Archease presents a binder with a mixed chemical problem. The site combines an exposed strand edge, whose backbone needs hydrogen-bond partners, with a hydrophobic helix face bordered by charged side chains. A binder has to pair with the strand and cover the nonpolar surface without burying unpartnered charges.

Target sequence: MRSATAGFSLHPHTADIRLQVWAPTLQELFCVAAQGLAEVLVPEGCRRPAAPLRRWYRFAVHSPDETALLVDFLSMVLLASYLRRALFCRVRFLEFTPTSLQARLMGYSVEGFQQDVKAVTYHEAQIRLSEQGYEAWLVLDV

Starting design, a 69-residue minibinder: QTRYRIFIEGRHARLELEDDDGSVYELEIFDEGDGDEEEVRESLRRELEEFRDLLIAVLAYRRRRRRRR

This is the structural model for those sequences.
């Protein structure tokens, strides 16, 4: 039984990438999901951080349910990544509930992305809770 | 129908946006550089306006994809 681990795995296909995430808590699930998105954009980029951005970002999202919140959260991270040409590997939550969050994005500039992502989709997105913790599958259009 | 507001004060800018499904988004940018204040303000405004436009486009795109199952 895996009860204390958090992580992600990537499953590329022709037109999309499936991101699997798991964690003991919902908040940690969102953290590893952001790490998974960053890994898609720049493989191994989060293991070699560079100089921090001179601007820092804080955002809040309010969504109807926890699945929508996850997709909306990752969409905000994706947009910020493209706008700043940056990789946001770490997220610090100032507030977190199943339908609301406030987060500070921590990251650094990159020269470019190795894999473009058009969108984080709602397609078949669902957060599941079991004895092993939280799990979700996400479809990224590429 | 999507509604938004932008506020800029000094080296701090904030965007508030509400989508049709009740989702609410807020983004704040804080500039810690030492550049000219007016140039920073214009840069912050431009960045938020670009973020707003991208967010609106993504939300519209996702609404179309969400209805396809």
């Amino acid at each position: 039984m895996r009860s204390a681990t958090a992580g992600f795995s990537l499953h590329p296909h022709t037109a999309d990438i499936r991101l699997q995430v798991w964690a003991p808590t919902l908040q940690e699930l969102f953290c590893v999901a952001a790490q998974g998105l960053a890994e898609v954009l720049v493989p191994e980029g989060c293991r070699r951080p560079a100089a921090p951005l001179r601007r820092w970002y804080r955002f809040a999202v309010h969504s109807p349910d926890e699945t929508a919140l996850l997709v909306d959260f990752l969409s905000m991270v994706l947009l910020a990544s493209y706008l700043r040409r940056a990789l946001f590997c770490r997220v610090r939550f100032l507030e977190f509930t199943p339908t609301s969050l406030q987060a500070r994005l921590m990251g650094y500039s990159v020269e470019g992305f190795q894999q473009d992502v058009k969108a984080v989709t709602y397609h078949e997105a669902q957060i599941r809770l079991s004895e092993q913790g939280y799990e979700a599958w996400l479809v990224l259009d590429v | 129908q999507t509604r938004y507001r932008i506020f800029i004060e000094g080296r701090h800018a904030r965007l508030e946006l509400e989508d049709d499904d009740g989702s609410v988004y807020e983004l704040e940018i804080f500039d810690e550089g030492d550049g000219d204040e007016e140039e920073v303000r214009e840069s912050l405004r431009r960045e938020l306006e670009e973020f707003r436009d991208l967010l609106i486009a993504v939300l519209a795109y996702r609404r179309r994809r969400r209805r396809r199952r």

All structures and outcomes here were computed rather than measured, with each edit judged by how a structure prediction model scored the interface.

At the start, the binder's third strand paired with the target's edge, with binder residues 24, 26, 28, 30 and 32 making backbone hydrogen bonds to target His62, Ala60, Arg58, Trp56 and Arg54. The binder's helix covered target Met76, Leu79, Ala80 and Leu83 and continued toward Tyr122 and Asp141. Each trial edited the best binder so far, called the parent.

## Trial 1: positions 25, 28 and 44

Tyr25Arg, Glu28Pro and Leu44Ile together ranked far worse than the starting design. Binder Tyr25 had lain against target Val61, Asp72 and Met76, Glu28 had paired with target Arg58, and Leu44 had touched target Arg55. The variant could not be placed reliably. Proline lacks an amide hydrogen and may have broken the strand pairing, though its effect was not isolated.

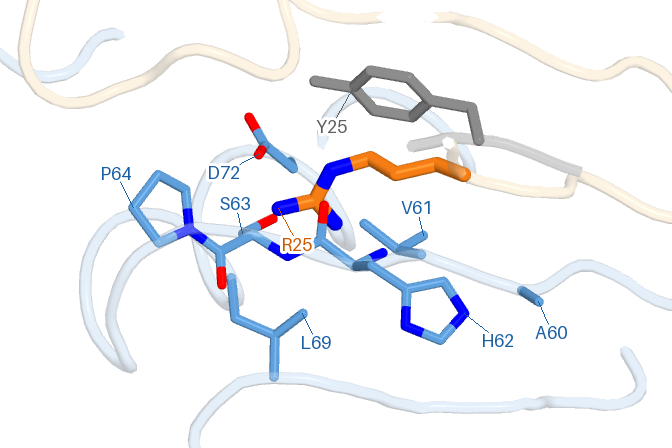
Tyr25Arg laid onto the parent's pose near target Val61 and Asp72, with the old side chain gray, the new one orange and target residues blue. Throughout, dashed lines are the polar contacts of just the one model drawn; some don't hold up in repeat predictions, and the text doesn't count them.

## Trial 2: positions 25 and 27

Tyr25Trp with Leu27Arg was far inferior by the score. Binder Tyr25 had hydrogen-bonded to target Asp72, and Leu27 had rested on target Tyr57. No dependable pose emerged, so crowding by tryptophan and burial of arginine's charge remained conjectures.

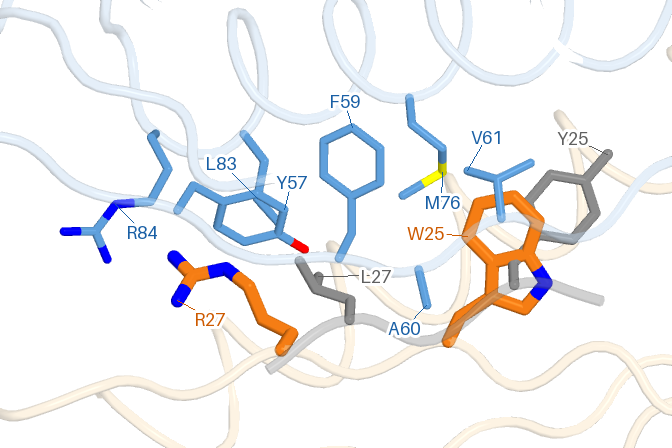
Tyr25Trp and Leu27Arg beside target Tyr57, Val61 and Met76.

## Trial 3: positions 25, 30 and 50

With Tyr25Arg, Phe30Arg and Glu50Asp, the modelled interface deteriorated. The binder shifted, and its Arg25 formed a salt bridge with target Asp72 but left Val61 and Met76. Binder Arg30 lost phenylalanine's hold on target Trp56 and Arg58, Asp50 only grazed target Leu79 and Leu83, and Ile29 and Asp31 released target Arg55. The new charge pair apparently could not offset these losses.

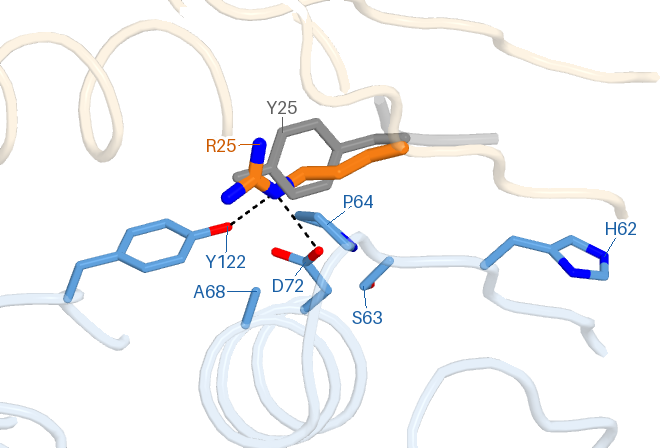
Tyr25Arg near target Pro64, Asp72 and Tyr122, with the parent laid onto the new pose.

## Trial 4: position 23

Ser23Arg ranked better and was carried forward. Serine had hydrogen-bonded to target Asp72, whereas arginine formed a salt bridge with it and a hydrogen bond to target Tyr122. Its length and charge probably suited this acidic rim. Elsewhere, binder Arg69 reached target His123, while some packing on target Val61, Met76 and Ala80 was lost.

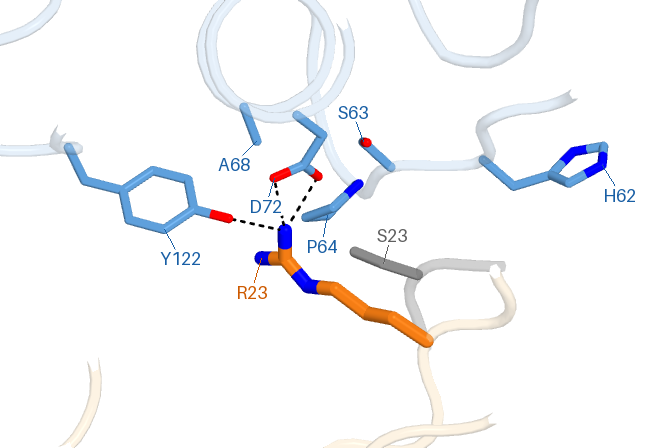
Ser23Arg with target Pro64, Asp72 and Tyr122.

## Trial 5: positions 27 and 55

Leu27Phe with Leu55Ile was predicted to bind more tightly, and both edits joined the parent. Binder Leu27 had touched target Tyr57 and Phe59, while Phe27 spanned from target Tyr57 to Met76, Ala80 and Leu83. Binder residue 55 stayed against target Leu79. The ring plausibly filled the space between the target's strand and helix, although it was not tested alone.

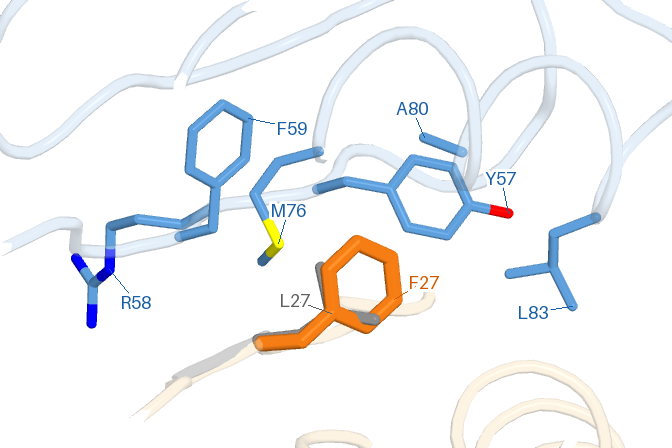
Leu27Phe among target Tyr57, Met76, Ala80 and Leu83.

## Trial 6: positions 25, 26 and 62

Tyr25Phe, Glu26Val and Arg62Gln improved the modelled interface, and all three were kept. Binder Tyr25 had by now only brushed target Met76, but Phe25 settled against target Val61, Asp72 and Met76. Binder Val26, a good strand former, kept the backbone bond to target Ala60 and added packing there. Binder Gln62 preserved arginine's hydrogen bonds to target Ser75 and the Val120 backbone. Closer nonpolar packing was a likely contributor, but the credit could not be divided.

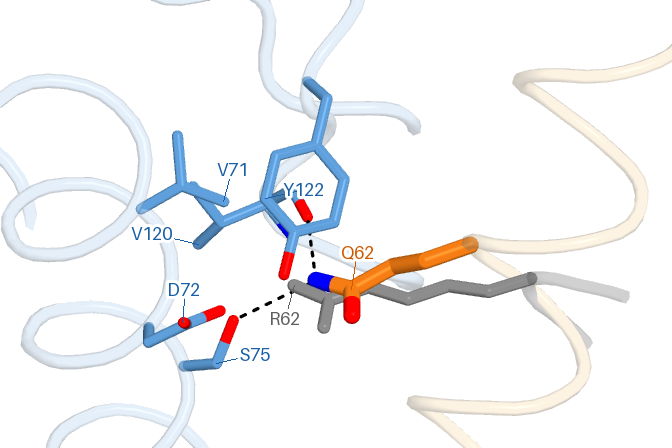
Arg62Gln with target Ser75, Val120 and Tyr122.

## Trial 7: positions 30 and 51

Phe30Met and Phe51Tyr were together inferior by the score. Binder Met30 held target Trp56 but lost the ring's contact with Arg58. Binder Tyr51 retained its hydrophobic neighbours and added a hydrogen bond to the target Met76 backbone. Lost packing, or the cost of burying a hydroxyl, may have outweighed that bond.

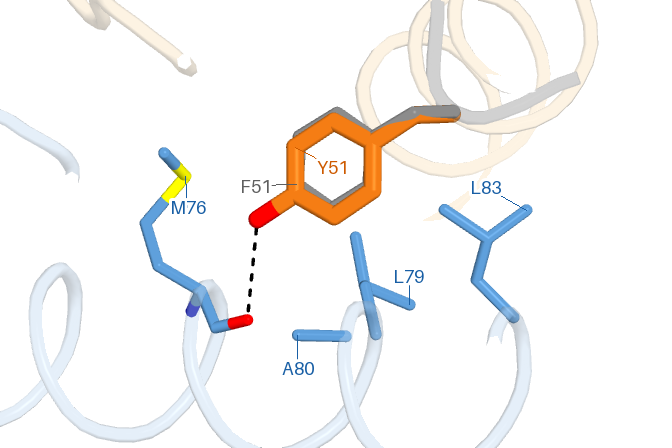
Phe51Tyr with target Met76, Leu79, Ala80 and Leu83.

## Trial 8: positions 19, 24 and 69

Asp19Ala, Val24Arg and Arg69Gln left the ranking about level, so the parent stayed. Binder residue 19 had no lasting target contact in either form. Arg24 kept valine's backbone bond and packing with target His62, and Gln69 exchanged packing on target His123 for a hydrogen bond.

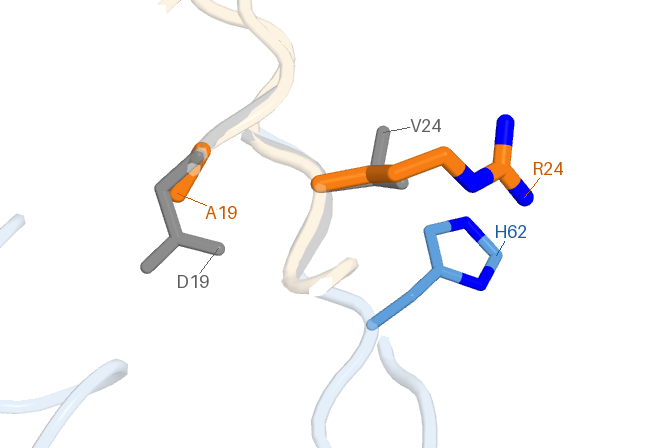
Val24Arg and Asp19Ala, shown with target His62.

## Trial 9: positions 63 and 65

Arg63Ala with Arg65Lys scored much like the parent and was not retained. Binder residue 63 engaged nothing steadily before or after. Lys65 gave up arginine's packing on target Thr121, His123 and Asp141 but kept the Asp141 salt bridge, suggesting that this packing contributed little.

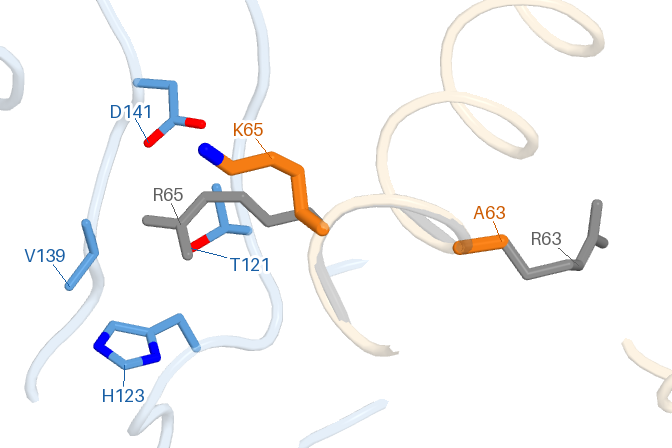
Arg65Lys and Arg63Ala, shown with target Thr121, His123 and Asp141.

## Trial 10: positions 28, 51 and 54

The combination of Glu28Leu, Phe51Ser and Leu54Trp was predicted to bind far more weakly. Binder Glu28 had formed a salt bridge with target Arg58, Phe51 had covered the target's hydrophobic helix face, and Leu54 had lain on target Leu79 and Leu83. The new pose was too uncertain to interpret. Lost charge, a cavity left by serine and crowding by tryptophan were all possible causes.

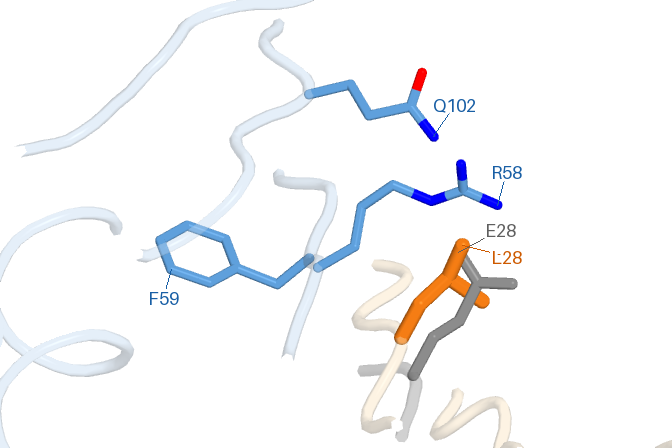
Glu28Leu laid onto the parent's pose beside target Arg58, Phe59 and Gln102.

## Trial 11: positions 24 and 69

Val24Arg and Arg69Gln made no appreciable difference to the score. Binder Arg24 added a hydrogen bond to target His62, while Gln69 kept only a glancing contact with target His123. Neither edit was adopted.

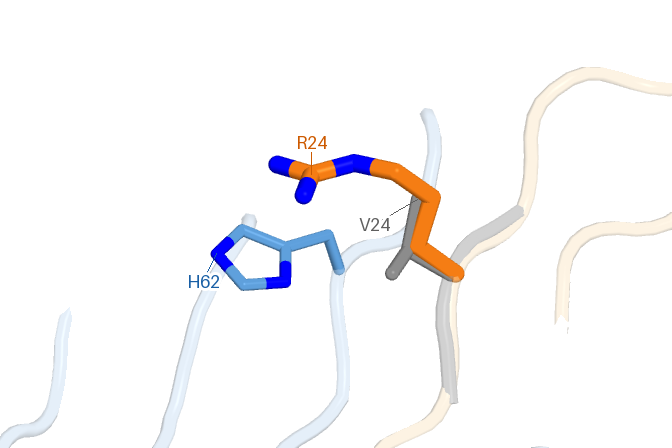
Val24Arg beside target His62.

## Trial 12: positions 1, 24 and 55

Gln1Gly, Val24Arg and Ile55Leu ranked alongside the parent without replacing it. Binder residue 1 remained free of steady contacts, and Arg24 preserved the pairing with target His62. Binder Leu55 reached target Met76 as well as Leu79, with no evident benefit.

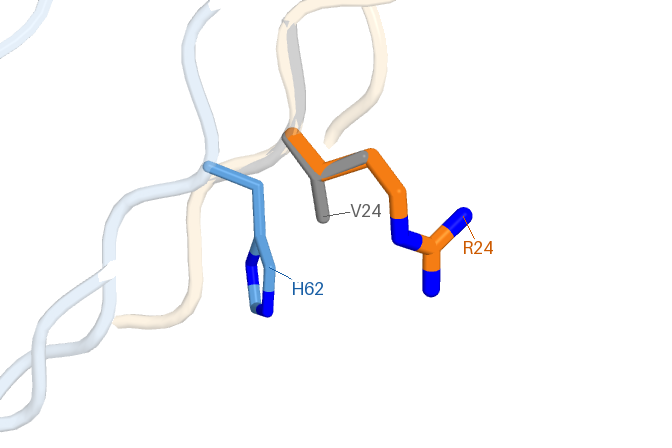
Val24Arg and the target's His62.

## Trial 13: positions 24, 26 and 31

After Val24Leu, Val26Trp and Asp31Gln, the modelled interface deteriorated sharply. Binder Leu24 lost the backbone bond to target His62, and Gln31 traded the salt bridge with target Arg55 for a hydrogen bond. Binder Trp26 still paired with target Ala60. Loosening both ends of the strand may explain the result, though tryptophan's bulk could also have contributed.

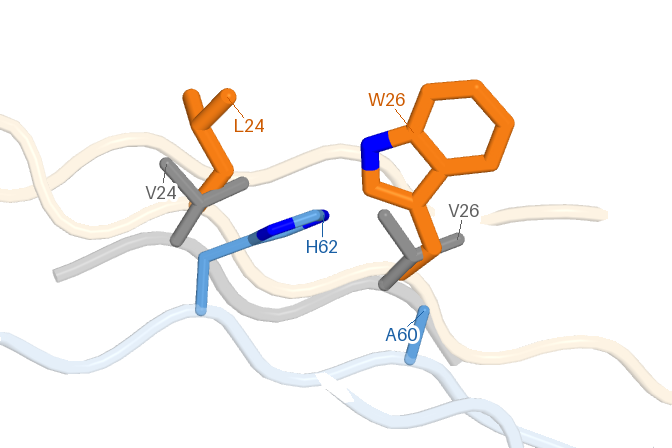
Val26Trp and Val24Leu with target Ala60 and His62.

## Trial 14: positions 27, 44 and 65

Phe27Tyr, Leu44Phe and Arg65Tyr were jointly about neutral by the score, and the parent stood. Binder Tyr27 kept target Tyr57 and Met76, exchanging Ala80 and Leu83 for Phe59. Binder Phe44 still touched target Arg55. Tyr65 stayed on target Thr121 and His123 without the Asp141 salt bridge, which therefore seemed dispensable in this setting.

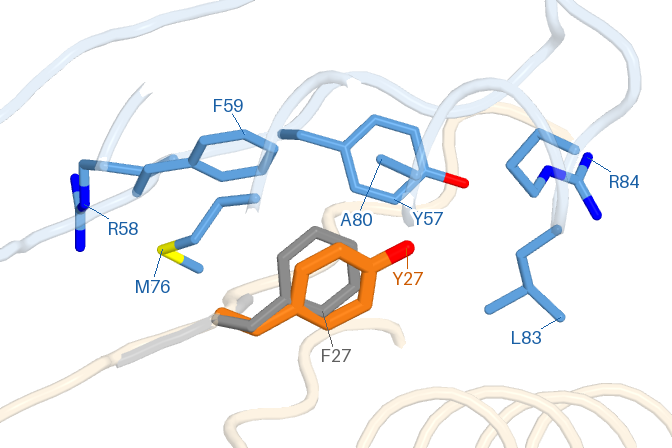
Phe27Tyr among target Tyr57, Phe59, Met76 and Ala80.

## Trial 15: position 24

Val24Arg alone ranked about the same and was not kept. Arginine retained the backbone bond to target His62 but lost valine's packing there. With the earlier variants, this suggested that the main chain mattered more here than side-chain contact.

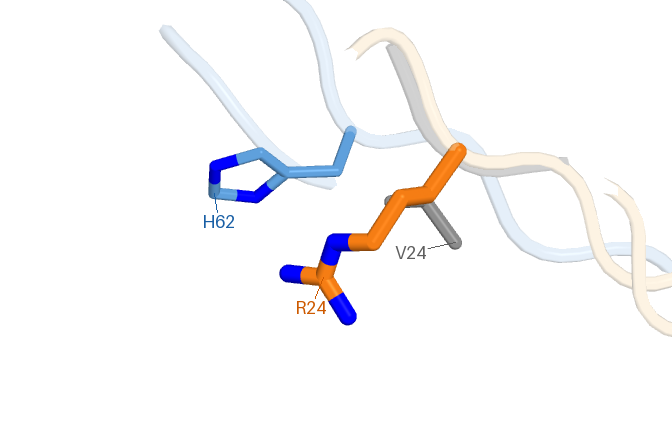
Val24Arg next to target His62.

## Trial 16: positions 55 and 65

With Ile55Leu and Arg65Lys, predicted binding was essentially unchanged, and the parent remained. Binder Leu55 again added target Met76 to its Leu79 contact, and Lys65 again kept only the salt bridge to target Asp141. Both positions appeared to tolerate conservative exchanges.

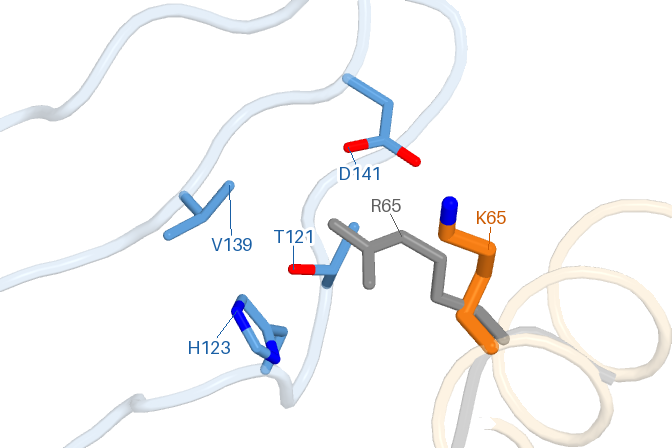
Arg65Lys near target Thr121, His123 and Asp141.

## Trial 17: position 27

Phe27Lys ranked far worse. Phenylalanine had sat among target Tyr57, Met76, Ala80 and Leu83. In a shifted pose, lysine instead lay against target Val61 and Met76 and formed a salt bridge with Asp72, while binder Glu28 lost its backbone bond to target Arg58. This single edit suggested that the hydrophobic pocket accommodated a charge poorly, and that satisfying the charge elsewhere disturbed the strand pairing.

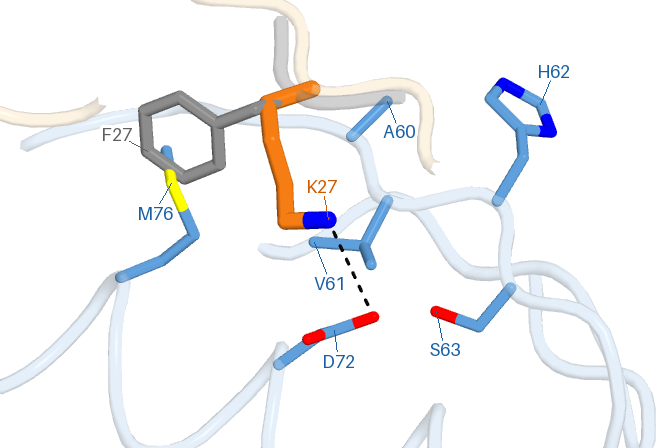
Phe27Lys near target Val61, Asp72 and Met76, with the parent laid onto the new pose.

## Trial 18: positions 29, 47 and 65

Ile29Val, Glu47Trp and Arg65Asn gave a design far inferior by the score. Binder Val29 kept its contacts with target Arg55 and Tyr57. Binder Trp47 still packed against the target but forfeited glutamate's salt bridges to target Arg55 and Arg84 and its hydrogen bond to Tyr57. Binder Asn65 scarcely reached target Asp141. Since trial 14 had tolerated losing that last salt bridge, Glu47Trp was the likeliest cause, though unproven.

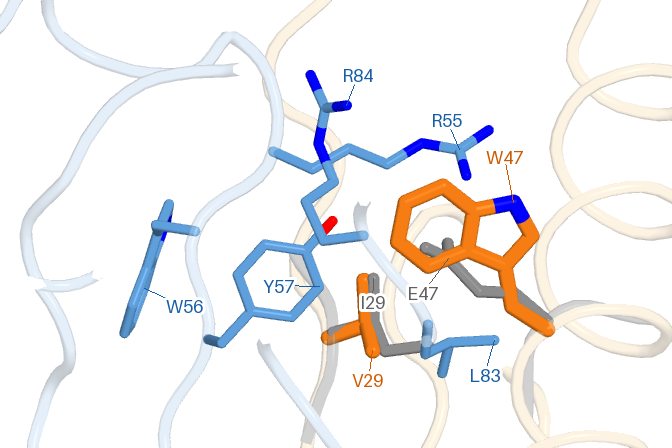
Glu47Trp and Ile29Val with target Arg55, Tyr57, Leu83 and Arg84.

## Trial 19: positions 25, 54 and 69

Phe25Glu, Leu54Lys and Arg69Lys weakened predicted binding. Binder Glu25 withdrew from target Val61, Asp72 and Met76, and nearby Arg23 lost its bonds to target Asp72 and Tyr122. Binder Lys54 still lay on target Leu79 and Leu83, while Lys69 let go of target His123. Repulsion between the new glutamate and target Asp72 may have unsettled this end of the strand.

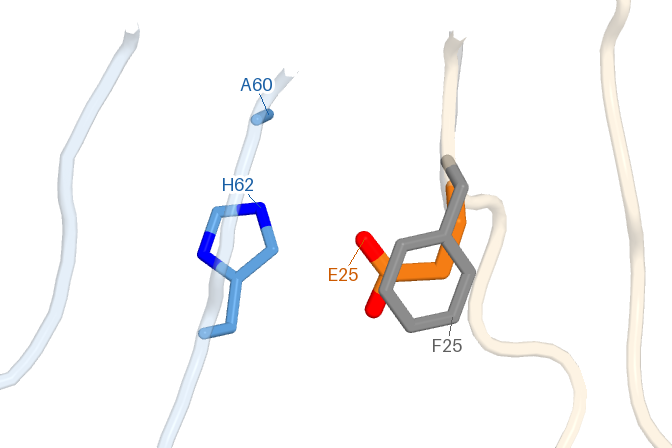
Phe25Glu near target Ala60 and His62, with the parent laid onto the new pose.

## The resulting design

The best design came from trial 6. It carried Ser23Arg, Tyr25Phe, Glu26Val, Leu27Phe, Leu55Ile and Arg62Gln, ranked far better than the start, and had a confidently predicted interface.

Final sequence: QTRYRIFIEGRHARLELEDDDGRVFVFEIFDEGDGDEEEVRESLRRELEEFRDLIIAVLAYQRRRRRRR

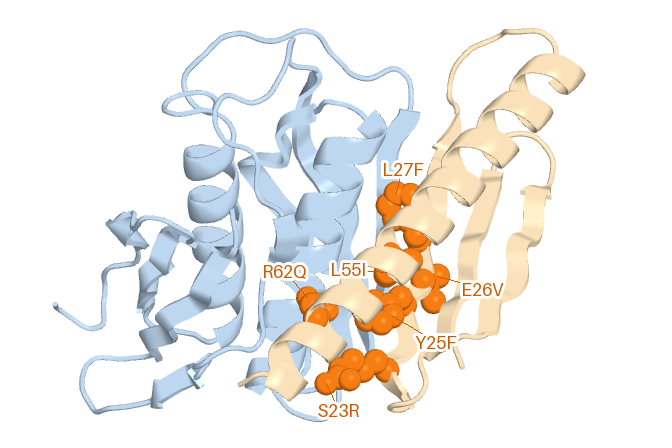
The whole final complex, with the target pale blue, the binder pale orange and side chains that differ from the start as orange spheres.

The predictions favored a binder strand paired continuously with the target edge from Arg54 to His62, beside a nonpolar core. Phenylalanines at binder positions 25, 27 and 51 together covered target Tyr57, Val61, Met76, Leu79, Ala80 and Leu83, supported by aliphatic residues at binder 54, 55 and 58. On the strand's other face, the preferred design placed Val26 against target Ala60 and Phe30 across target Trp56 and Arg58.

Around that core, the predictions favored matched polar groups. The clearest case was binder Arg23 at target Asp72, the only gain from a lone edit. Evidence from combined edits also supported keeping binder Glu47 between target Arg55 and Arg84, Glu28 at target Arg58 and Asp31 at target Arg55, while Gln62 sufficed to hydrogen-bond to target Ser75 and Val120. Binder positions 1, 19, 63 and 69 looked permissive, and arginine at 24, leucine at 55 and lysine at 65 were tolerated.

The clearest thing to avoid was a positive charge at binder 27. Designs with a charge at 25, proline or leucine at 28, tryptophan at 26 or 47, or a hydroxyl-bearing residue at 51 also ranked worse, always alongside other edits. A new salt bridge or hydrogen bond was not favored when it came with broken strand pairing or lost aromatic packing.